Mutating a minibinder against a bacterial four helix bundle protein

The target was a bacterial four helix bundle protein, or possibly one domain of it: MKGFRGLKVWQEGKELAVEIYKITQKGAFYRDFSLKDQIRRSGVSFPSNIAEGDERETNREAVRFFYMAKGSLAELQTQLEIAFEIGYIDEATFRQLDEKCASLGKKLGSLIKYRSKGNGRKERGNG

The starting minibinder was: SKEELADELLELAEEGVGSMSDLSEAERAKIMQLAIDAIDKIIDVFENEELGDDALNAAIRAFSEVTGVPEDEVRERYERALRQ

In silico complex, binder last:
């Protein structure tokens, strides 16, 4: 995989965004346009900010976007918990998605540490 | 080089902000974005020494205020980078 598509945190974040679209396409969640739009935006922003950060030449700019992705992840977790508490998703769905968010947060934290130590963009294959 | 100085300052910022208790992850992320803005200002001075000591002092102070890193430590890294 070339570029940001080779990052596990990006691949899994993109898959999570797809899952957010699937759970918001039905039932009461679909009819709540405000929360639906907000959670979809947070879900897409997470991998989008990672991709943009990975494209930056300097470590400080890459880390800037990775911290923006961290913020999107926190918003998503908040929105998932609200959706669960108002009955839009069941407990099993909430726990699964919340655990994926926690896992992504750890991977993103490791990526931030790697770049903040001055290591530069990881080589992930031939261009 | 300027890139090496920038990376050292980024690591210092992570250490300084990371030692701040009572920050949520969202607050930490916002503070780090401000710290990176301050790094940009220090690098601007590093690349353009004709801006003078007042510009350097202001940039170092801004970084120190955001990150909690002492100004003397920031200045030491800057001066070391000038010497290579």
């Amino acid at each position: 995989m070339k570029g940001f598509r080779g990052l596990k945190v990006w691949q899994e974040g993109k898959e999570l965004a797809v899952e957010i679209y699937k759970i918001t396409q039905k039932g009461a969640f679909y009819r709540d346009f405000s929360l639906k739009d907000q959670i979809r935006r947070s879900g897409v922003s997470f991998p989008s900010n990672i991709a943009e950060g990975d494209e930056r030449e300097t470590n400080r700019e890459a880390v800037r976007f990775f911290y923006m992705a961290k913020g999107s992840l926190a918003e998503l977790q908040t929105q998932l918990e609200i959706a669960f508490e108002i009955g839009y998703i069941d407990e099993a769905t909430f726990r699964q998605l919340d655990e994926k968010c926690a896992s992504l947060g750890k991977k993103l934290g490791s990526l931030i540490k790697y770049r903040s130590k001055g290591n530069g963009r990881k080589e992930r294959g031939n261009g | 080089s300027k890139e090496e100085l920038a990376d050292e300052l980024l690591e210092l910022a992570e250490e300084g902000v990371g030692s701040m208790s009572d920050l949520s992850e969202a607050e930490r992320a916002k503070i780090m974005q401000l710290a990176i803005d301050a790094i940009d200002k220090i690098i601007d001075v590093f690349e353009n020494e004709e801006l003078g000591d007042d510009a350097l002092n202001a940039a170092i102070r801004a970084f120190s205020e955001v990150t909690g890193v002492p100004e003397d430590e920031v200045r030491e890294r800057y001066e070391r980078a000038l010497r290579q």

All structures and binding changes here were computed, not measured.

The first step was L10E+E25G. The binder's Leu10 rested against the target's Asn59, Arg60, Val63 and Ser116, while Glu25 formed a salt bridge with the target's Lys70. With both mutations made, predicted recognition deteriorated sharply, and no reliable binding arrangement emerged. Burying a charge or losing the bridge could have been responsible.

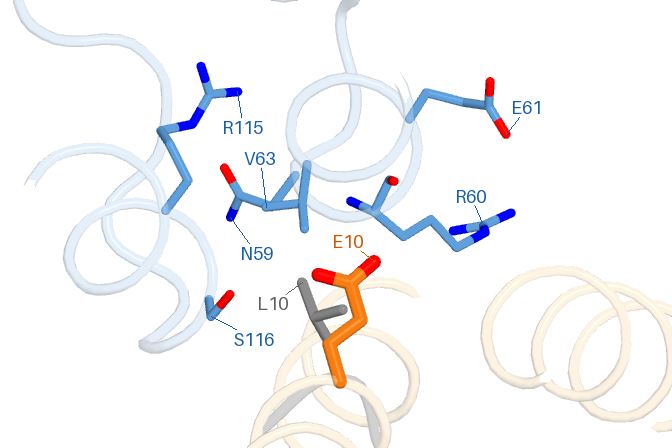
L10E overlaid on the earlier pose near target Asn59, Arg60, Val63 and Ser116, with the old side chain gray, the new one orange and target residues blue. Throughout, dashed lines are the polar contacts of just the one model drawn; the text goes by what most predictions agree on, which may be fewer bonds.

Again from the starting design, M32R+Q33R replaced a methionine lying against the target's Tyr67 and a glutamine grazing its Arg64, Tyr67 and Met68. Expected affinity was much lower, and the binder's placement became uncertain. Added positive charge probably suited this arginine-bearing surface poorly.

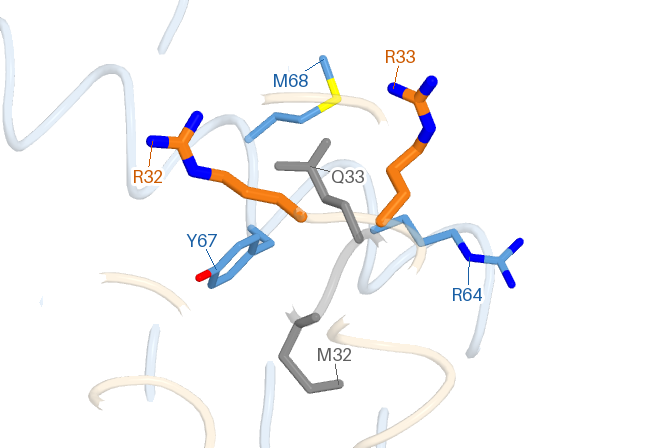
M32R+Q33R beside target Arg64, Tyr67 and Met68.

M32A alone shortened that same partner of the target's Tyr67. The outcome was a large predicted loss of binding, with no dependable pose. Alanine was probably too small to cover the aromatic ring as methionine had.

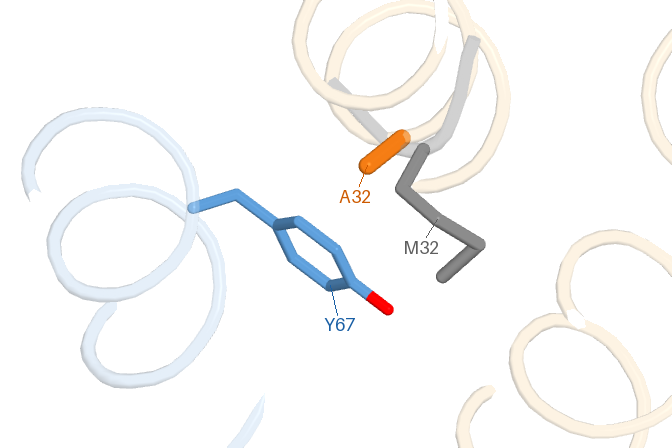
M32A beside target Tyr67.

Next came D7R+Q33R+D37E. Besides Gln33, it changed Asp7, which hydrogen-bonded to the target's Asn59 and touched its Gly118, and Asp37, which paired with its Arg64. The variant appeared to bind far more weakly than the starting design and could not be placed reliably. Charge repulsion was plausible, though no single mutation could be blamed.

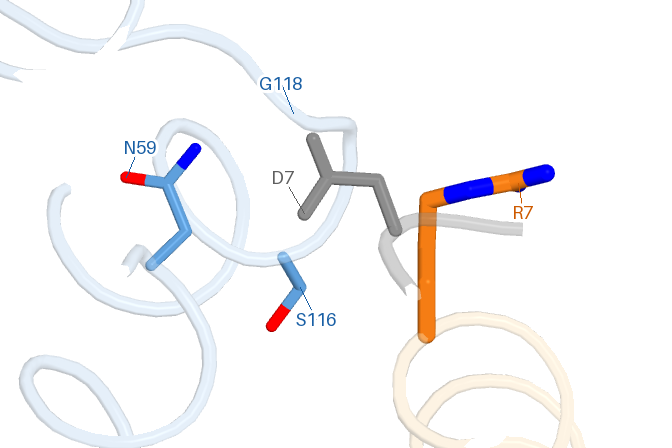
D7R near target Asn59, Ser116 and Gly118.

E14Y replaced a first-helix glutamate that hydrogen-bonded to the target's Tyr67 and Ser116. Predicted recognition improved greatly, making this the best design so far. Tyr14 lay against the target's Lys113, Ser116 and Lys117, its ring probably suiting the long hydrocarbon stems of the lysines. The binder's Glu11 and Glu15 also gained salt bridges to Lys117, and Glu11 a backbone hydrogen bond to Ser116, although Leu10 lost touch with Val63.

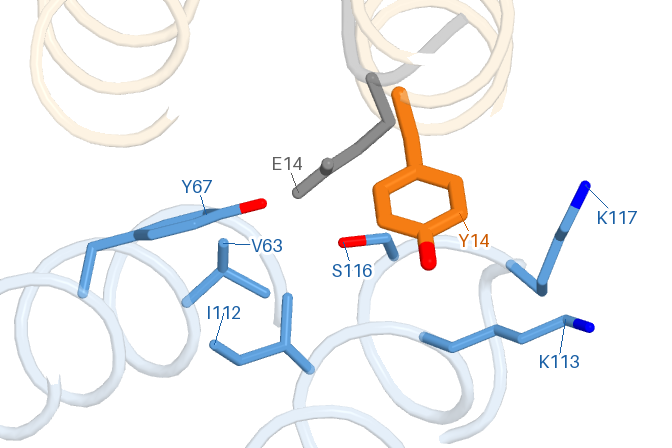
E14Y among target Tyr67, Lys113, Ser116 and Lys117.

On that new background, E11Q+I36L changed Glu11, with its links to the target's Ser116 and Lys117, and Ile36, which sat against the target's Arg60, Val63 and Arg64. Computed affinity was much lower. Gln11 still touched Lys117 but lost both the salt bridge and the backbone bond, while Leu36 kept the same neighbors and Leu10 regained Val63. The lost bonds or leucine's different shape may have mattered.

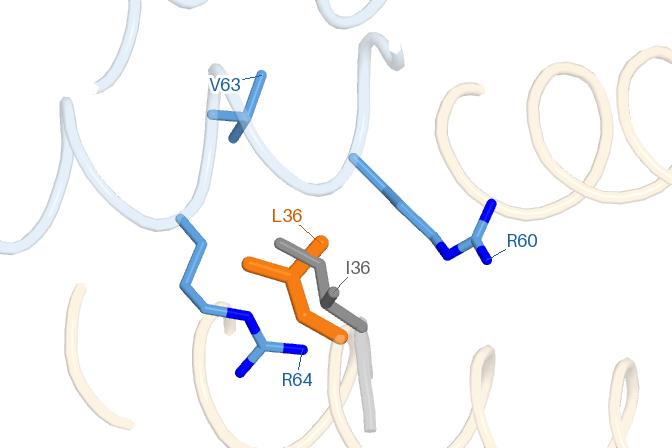
I36L beside target Arg60, Val63 and Arg64.

I39M altered a second-helix isoleucine resting on the target's Arg60. The result was a steep drop in modelled binding. Met39 still met Arg60, and the binder's Gln33 now leaned on the target's Tyr67, so the contacts did not explain the drop.

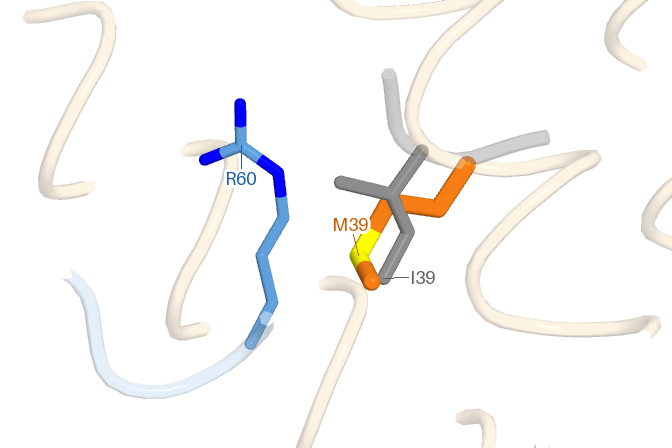
I39M beside target Arg60.

D53E+R77K changed residues in the binder's third and fourth helices, neither in steady contact with the target. The variant was predicted to outbind the best design so far, and took its place. Both new side chains kept their charges and also made no lasting target contact, leaving the gain unexplained.

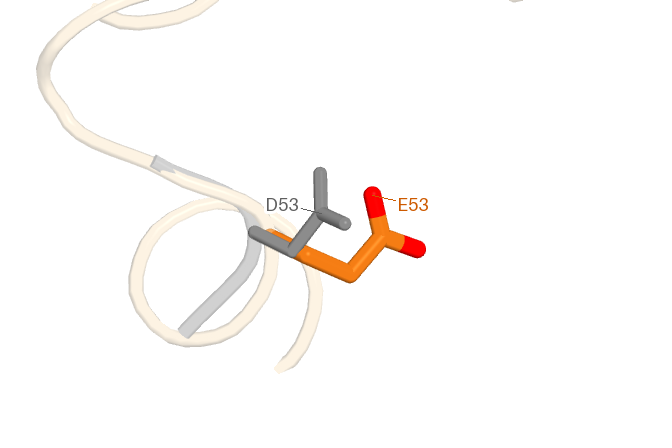
D53E, with no target residue close enough to draw.

E25D+M32S+D40S followed along the second helix. Glu25 paired with the target's Lys70, Met32 covered its Tyr67, and Asp40 bridged its Arg60 and Arg64 despite the like charge of its Glu61 nearby. Predicted recognition deteriorated badly, leaving no trustworthy pose. Shrinking Met32 echoed M32A, and serine could not supply Asp40's charge, so several causes were possible.

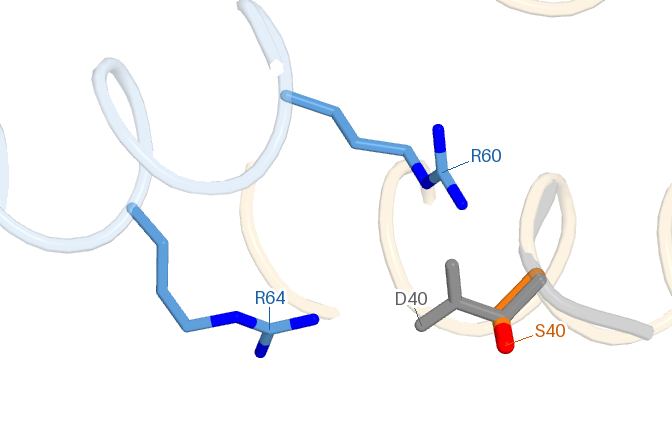
D40S overlaid on the earlier pose near target Arg60 and Arg64.

L10Y+Y14F+I36K spanned both contacting helices. Leu10 touched the target's Asn59, Arg60 and Ser116; Tyr14 its Ile112, Lys113, Ser116 and Lys117; and Ile36 its Arg60, Val63 and Arg64. Expected affinity fell far, and the docking became uncertain. A lysine between target arginines looked unfavorable, but the effect of removing Tyr14's hydroxyl could not be separated out.

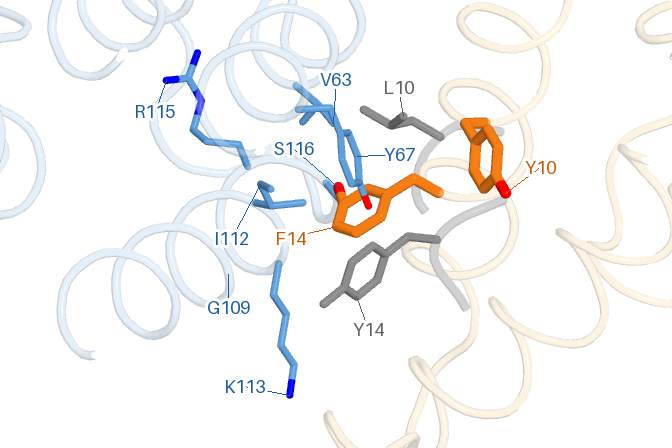
L10Y+Y14F near target Val63, Tyr67, Ile112, Lys113 and Ser116.

L10F+Y14D+I36E replaced the same residues, with the same target neighbors. The outcome was a severe predicted loss of binding, again without a settled pose. Although the target carried positive charges here, acids probably could not replace the nonpolar surface of Tyr14 and Ile36, and Phe10 may have been too bulky.

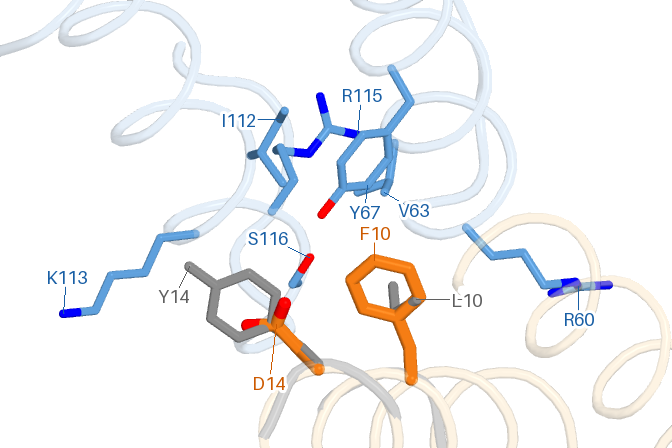
L10F+Y14D overlaid on the earlier pose near target Arg60, Val63, Lys113 and Ser116.

E11N removed the charge that paired with the target's Lys117, at the residue whose backbone bonded to its Ser116. The variant appeared to roughly match the best design so far and was not kept. Asn11 preserved the backbone bond and hydrogen-bonded to Lys117, though Tyr14 slipped off the target's Ile112. The salt bridge thus seemed replaceable, making its loss alone a doubtful explanation for E11Q+I36L.

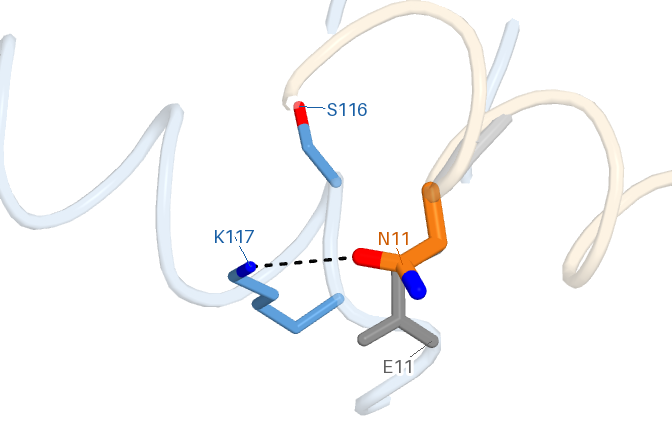
E11N beside target Ser116 and Lys117.

D7Y+Q33Y replaced Asp7, the hydrogen-bonding partner of the target's Asn59, and Gln33, which brushed its Arg64 and Met68. Modelled recognition worsened greatly, and the complex was no longer clearly defined. Either ring might have crowded the interface, or the Asn59 bond might have been missed.

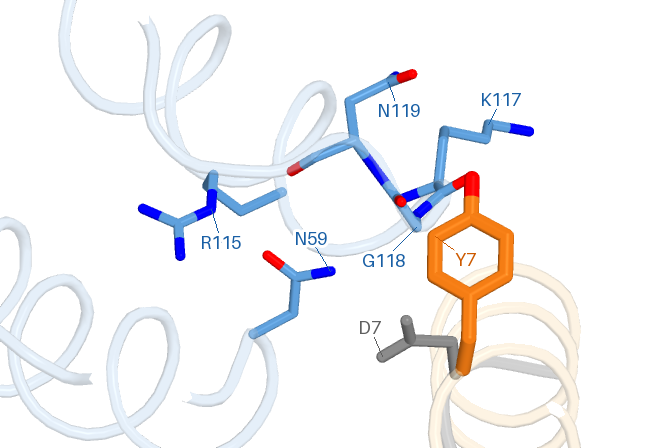
D7Y overlaid on the earlier pose near target Asn59, Arg115 and Gly118.

Y14Q+E15D+D37W changed the tyrosine lying along the target's Ile112, Lys113, Ser116 and Lys117, plus the acids paired with its Lys117 and Arg64. Predicted affinity was far lower. Gln14 hydrogen-bonded to Tyr67 and touched Ser116, much like the original glutamate, while Asp15 only skimmed Lys117 and Trp37 found no steady partner. The variant had probably surrendered what tyrosine added, and it lost salt bridges too.

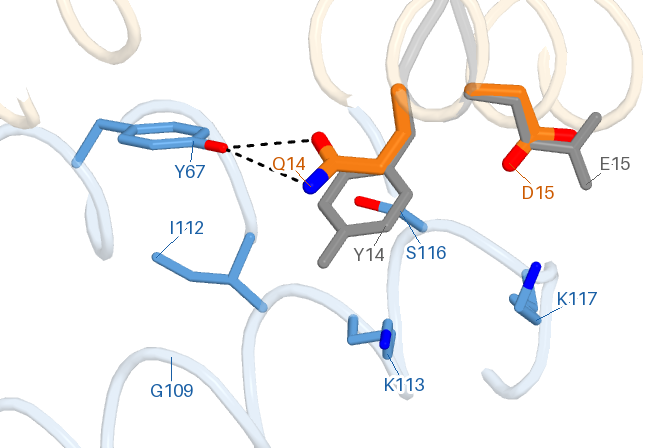
Y14Q+E15D near target Tyr67, Lys113, Ser116 and Lys117.

In A6Q+A29N+I39L, the replaced Ala6 grazed the target's Arg60, Ala29 sat against its Tyr67, and Ile39 rested on Arg60. The result was a major loss of computed binding, with no convincing pose. The alanine sites may have lacked room for larger polar groups, though position 39 had already seemed sensitive.

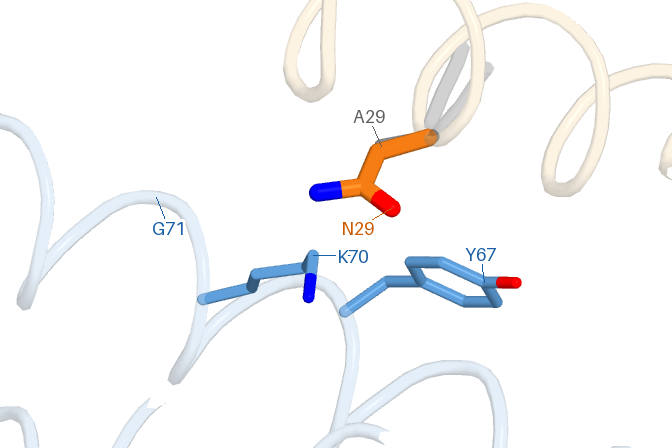
A29N overlaid on the earlier pose near target Tyr67, Lys70 and Gly71.

Y14Q+D40Q exchanged the ring beside the target's Lys113 and Lys117 and the acid bridging its Arg60 and Arg64. The variant was predicted to fall far short of the best design so far and had no reliable placement. Glutamine offered neither an aromatic face nor a negative charge, and either absence could have hurt.

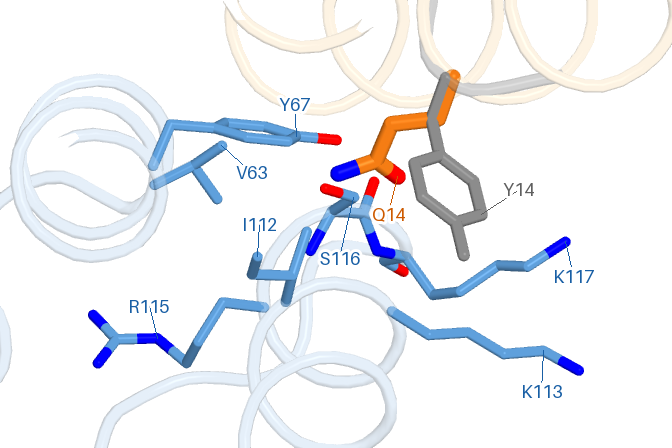
Y14Q overlaid on the earlier pose near target Tyr67, Lys113, Ser116 and Lys117.

L10E then came alone, replacing the leucine against the target's Asn59, Arg60 and Ser116. Predicted recognition collapsed, along with any clear pose. This isolated position 10 as sensitive, probably because even a nearby arginine could not repay the cost of stripping water from a carboxylate.

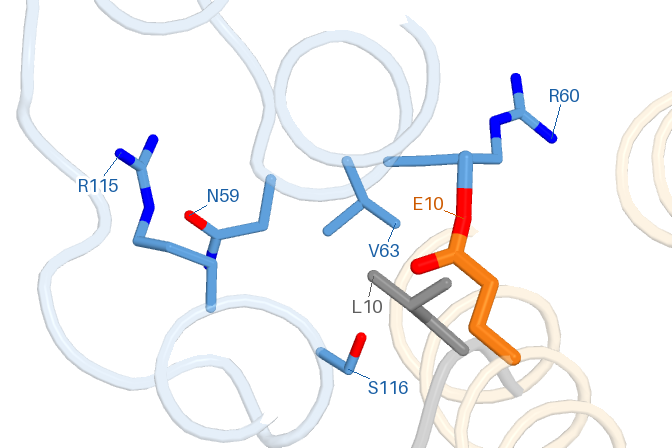
L10E near target Asn59, Arg60, Val63 and Ser116.

K30R+Q33M+V66A changed Gln33, in light contact with the target's Arg64 and Met68, along with Lys30 and Val66, which had no steady target partners. Expected affinity was higher, and this became the best design so far. Met33 joined Ala29 and Met32 against the target's Tyr67, while Arg30 and Ala66 made no lasting target contact and Tyr14 left the target's Ile112. Extra nonpolar cover for Tyr67 was a plausible reason, but Q33M was never tried alone.

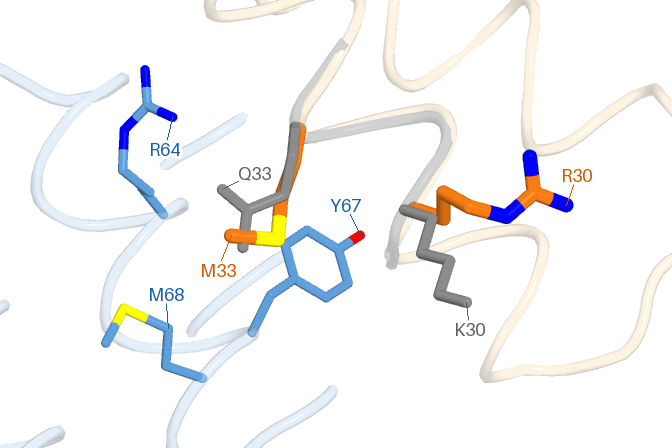
K30R+Q33M near target Arg64, Tyr67 and Met68.

E3D+E15D+R28G shortened the acids paired with the target's Arg60 and Lys117 and removed an arginine with no steady target contact. The outcome was no real change in predicted binding, and the mutations were not kept. Asp15 held on to Lys117, while Asp3 lost Arg60 and Gly28 stayed out of contact, suggesting that Glu3's bridge was dispensable.

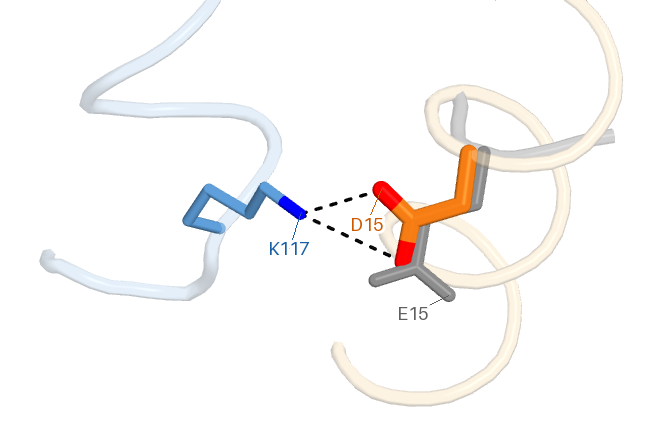
E15D beside target Lys117.

The best design overall carried E14Y+K30R+Q33M+D53E+V66A+R77K and was predicted to bind far better than the start, with a confidently modelled interface: SKEELADELLELAYEGVGSMSDLSEAERARIMMLAIDAIDKIIDVFENEELGEDALNAAIRAFSEATGVPEDEVREKYERALRQ

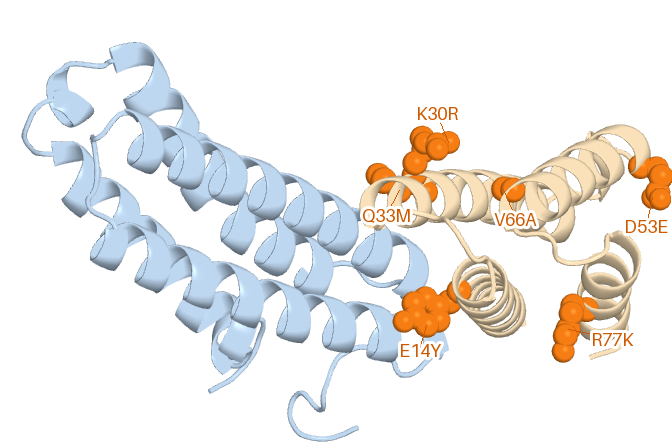
The final complex, with the target pale blue, the binder pale orange and the side chains that differ from the start as orange spheres.

For this target, the predictions favored nonpolar contacts on the binder's first two helices, bordered by acids. Single mutations gave the clearest evidence: tyrosine at 14 against the target's Lys113, Ser116 and Lys117, leucine at 10 by its Asn59 and Arg60, methionine at 32 on its Tyr67, and isoleucine at 39 on its Arg60. Combined mutations more tentatively supported Ala29 and Met33 at Tyr67, and Ile36 against Arg60, Val63 and Arg64.

Among the polar contacts, the favored designs kept Asp7 for the target's Asn59, and Asp37 and Asp40 for its arginines, though none was tested alone. Facing its Lys117, position 11 accepted glutamate or asparagine, and position 15 appeared to accept either acid. The predictions argued against a charge at 10, a small residue at 32 and methionine at 39 and, less certainly, against small polar residues at 14 or added positive charge facing the target's arginines.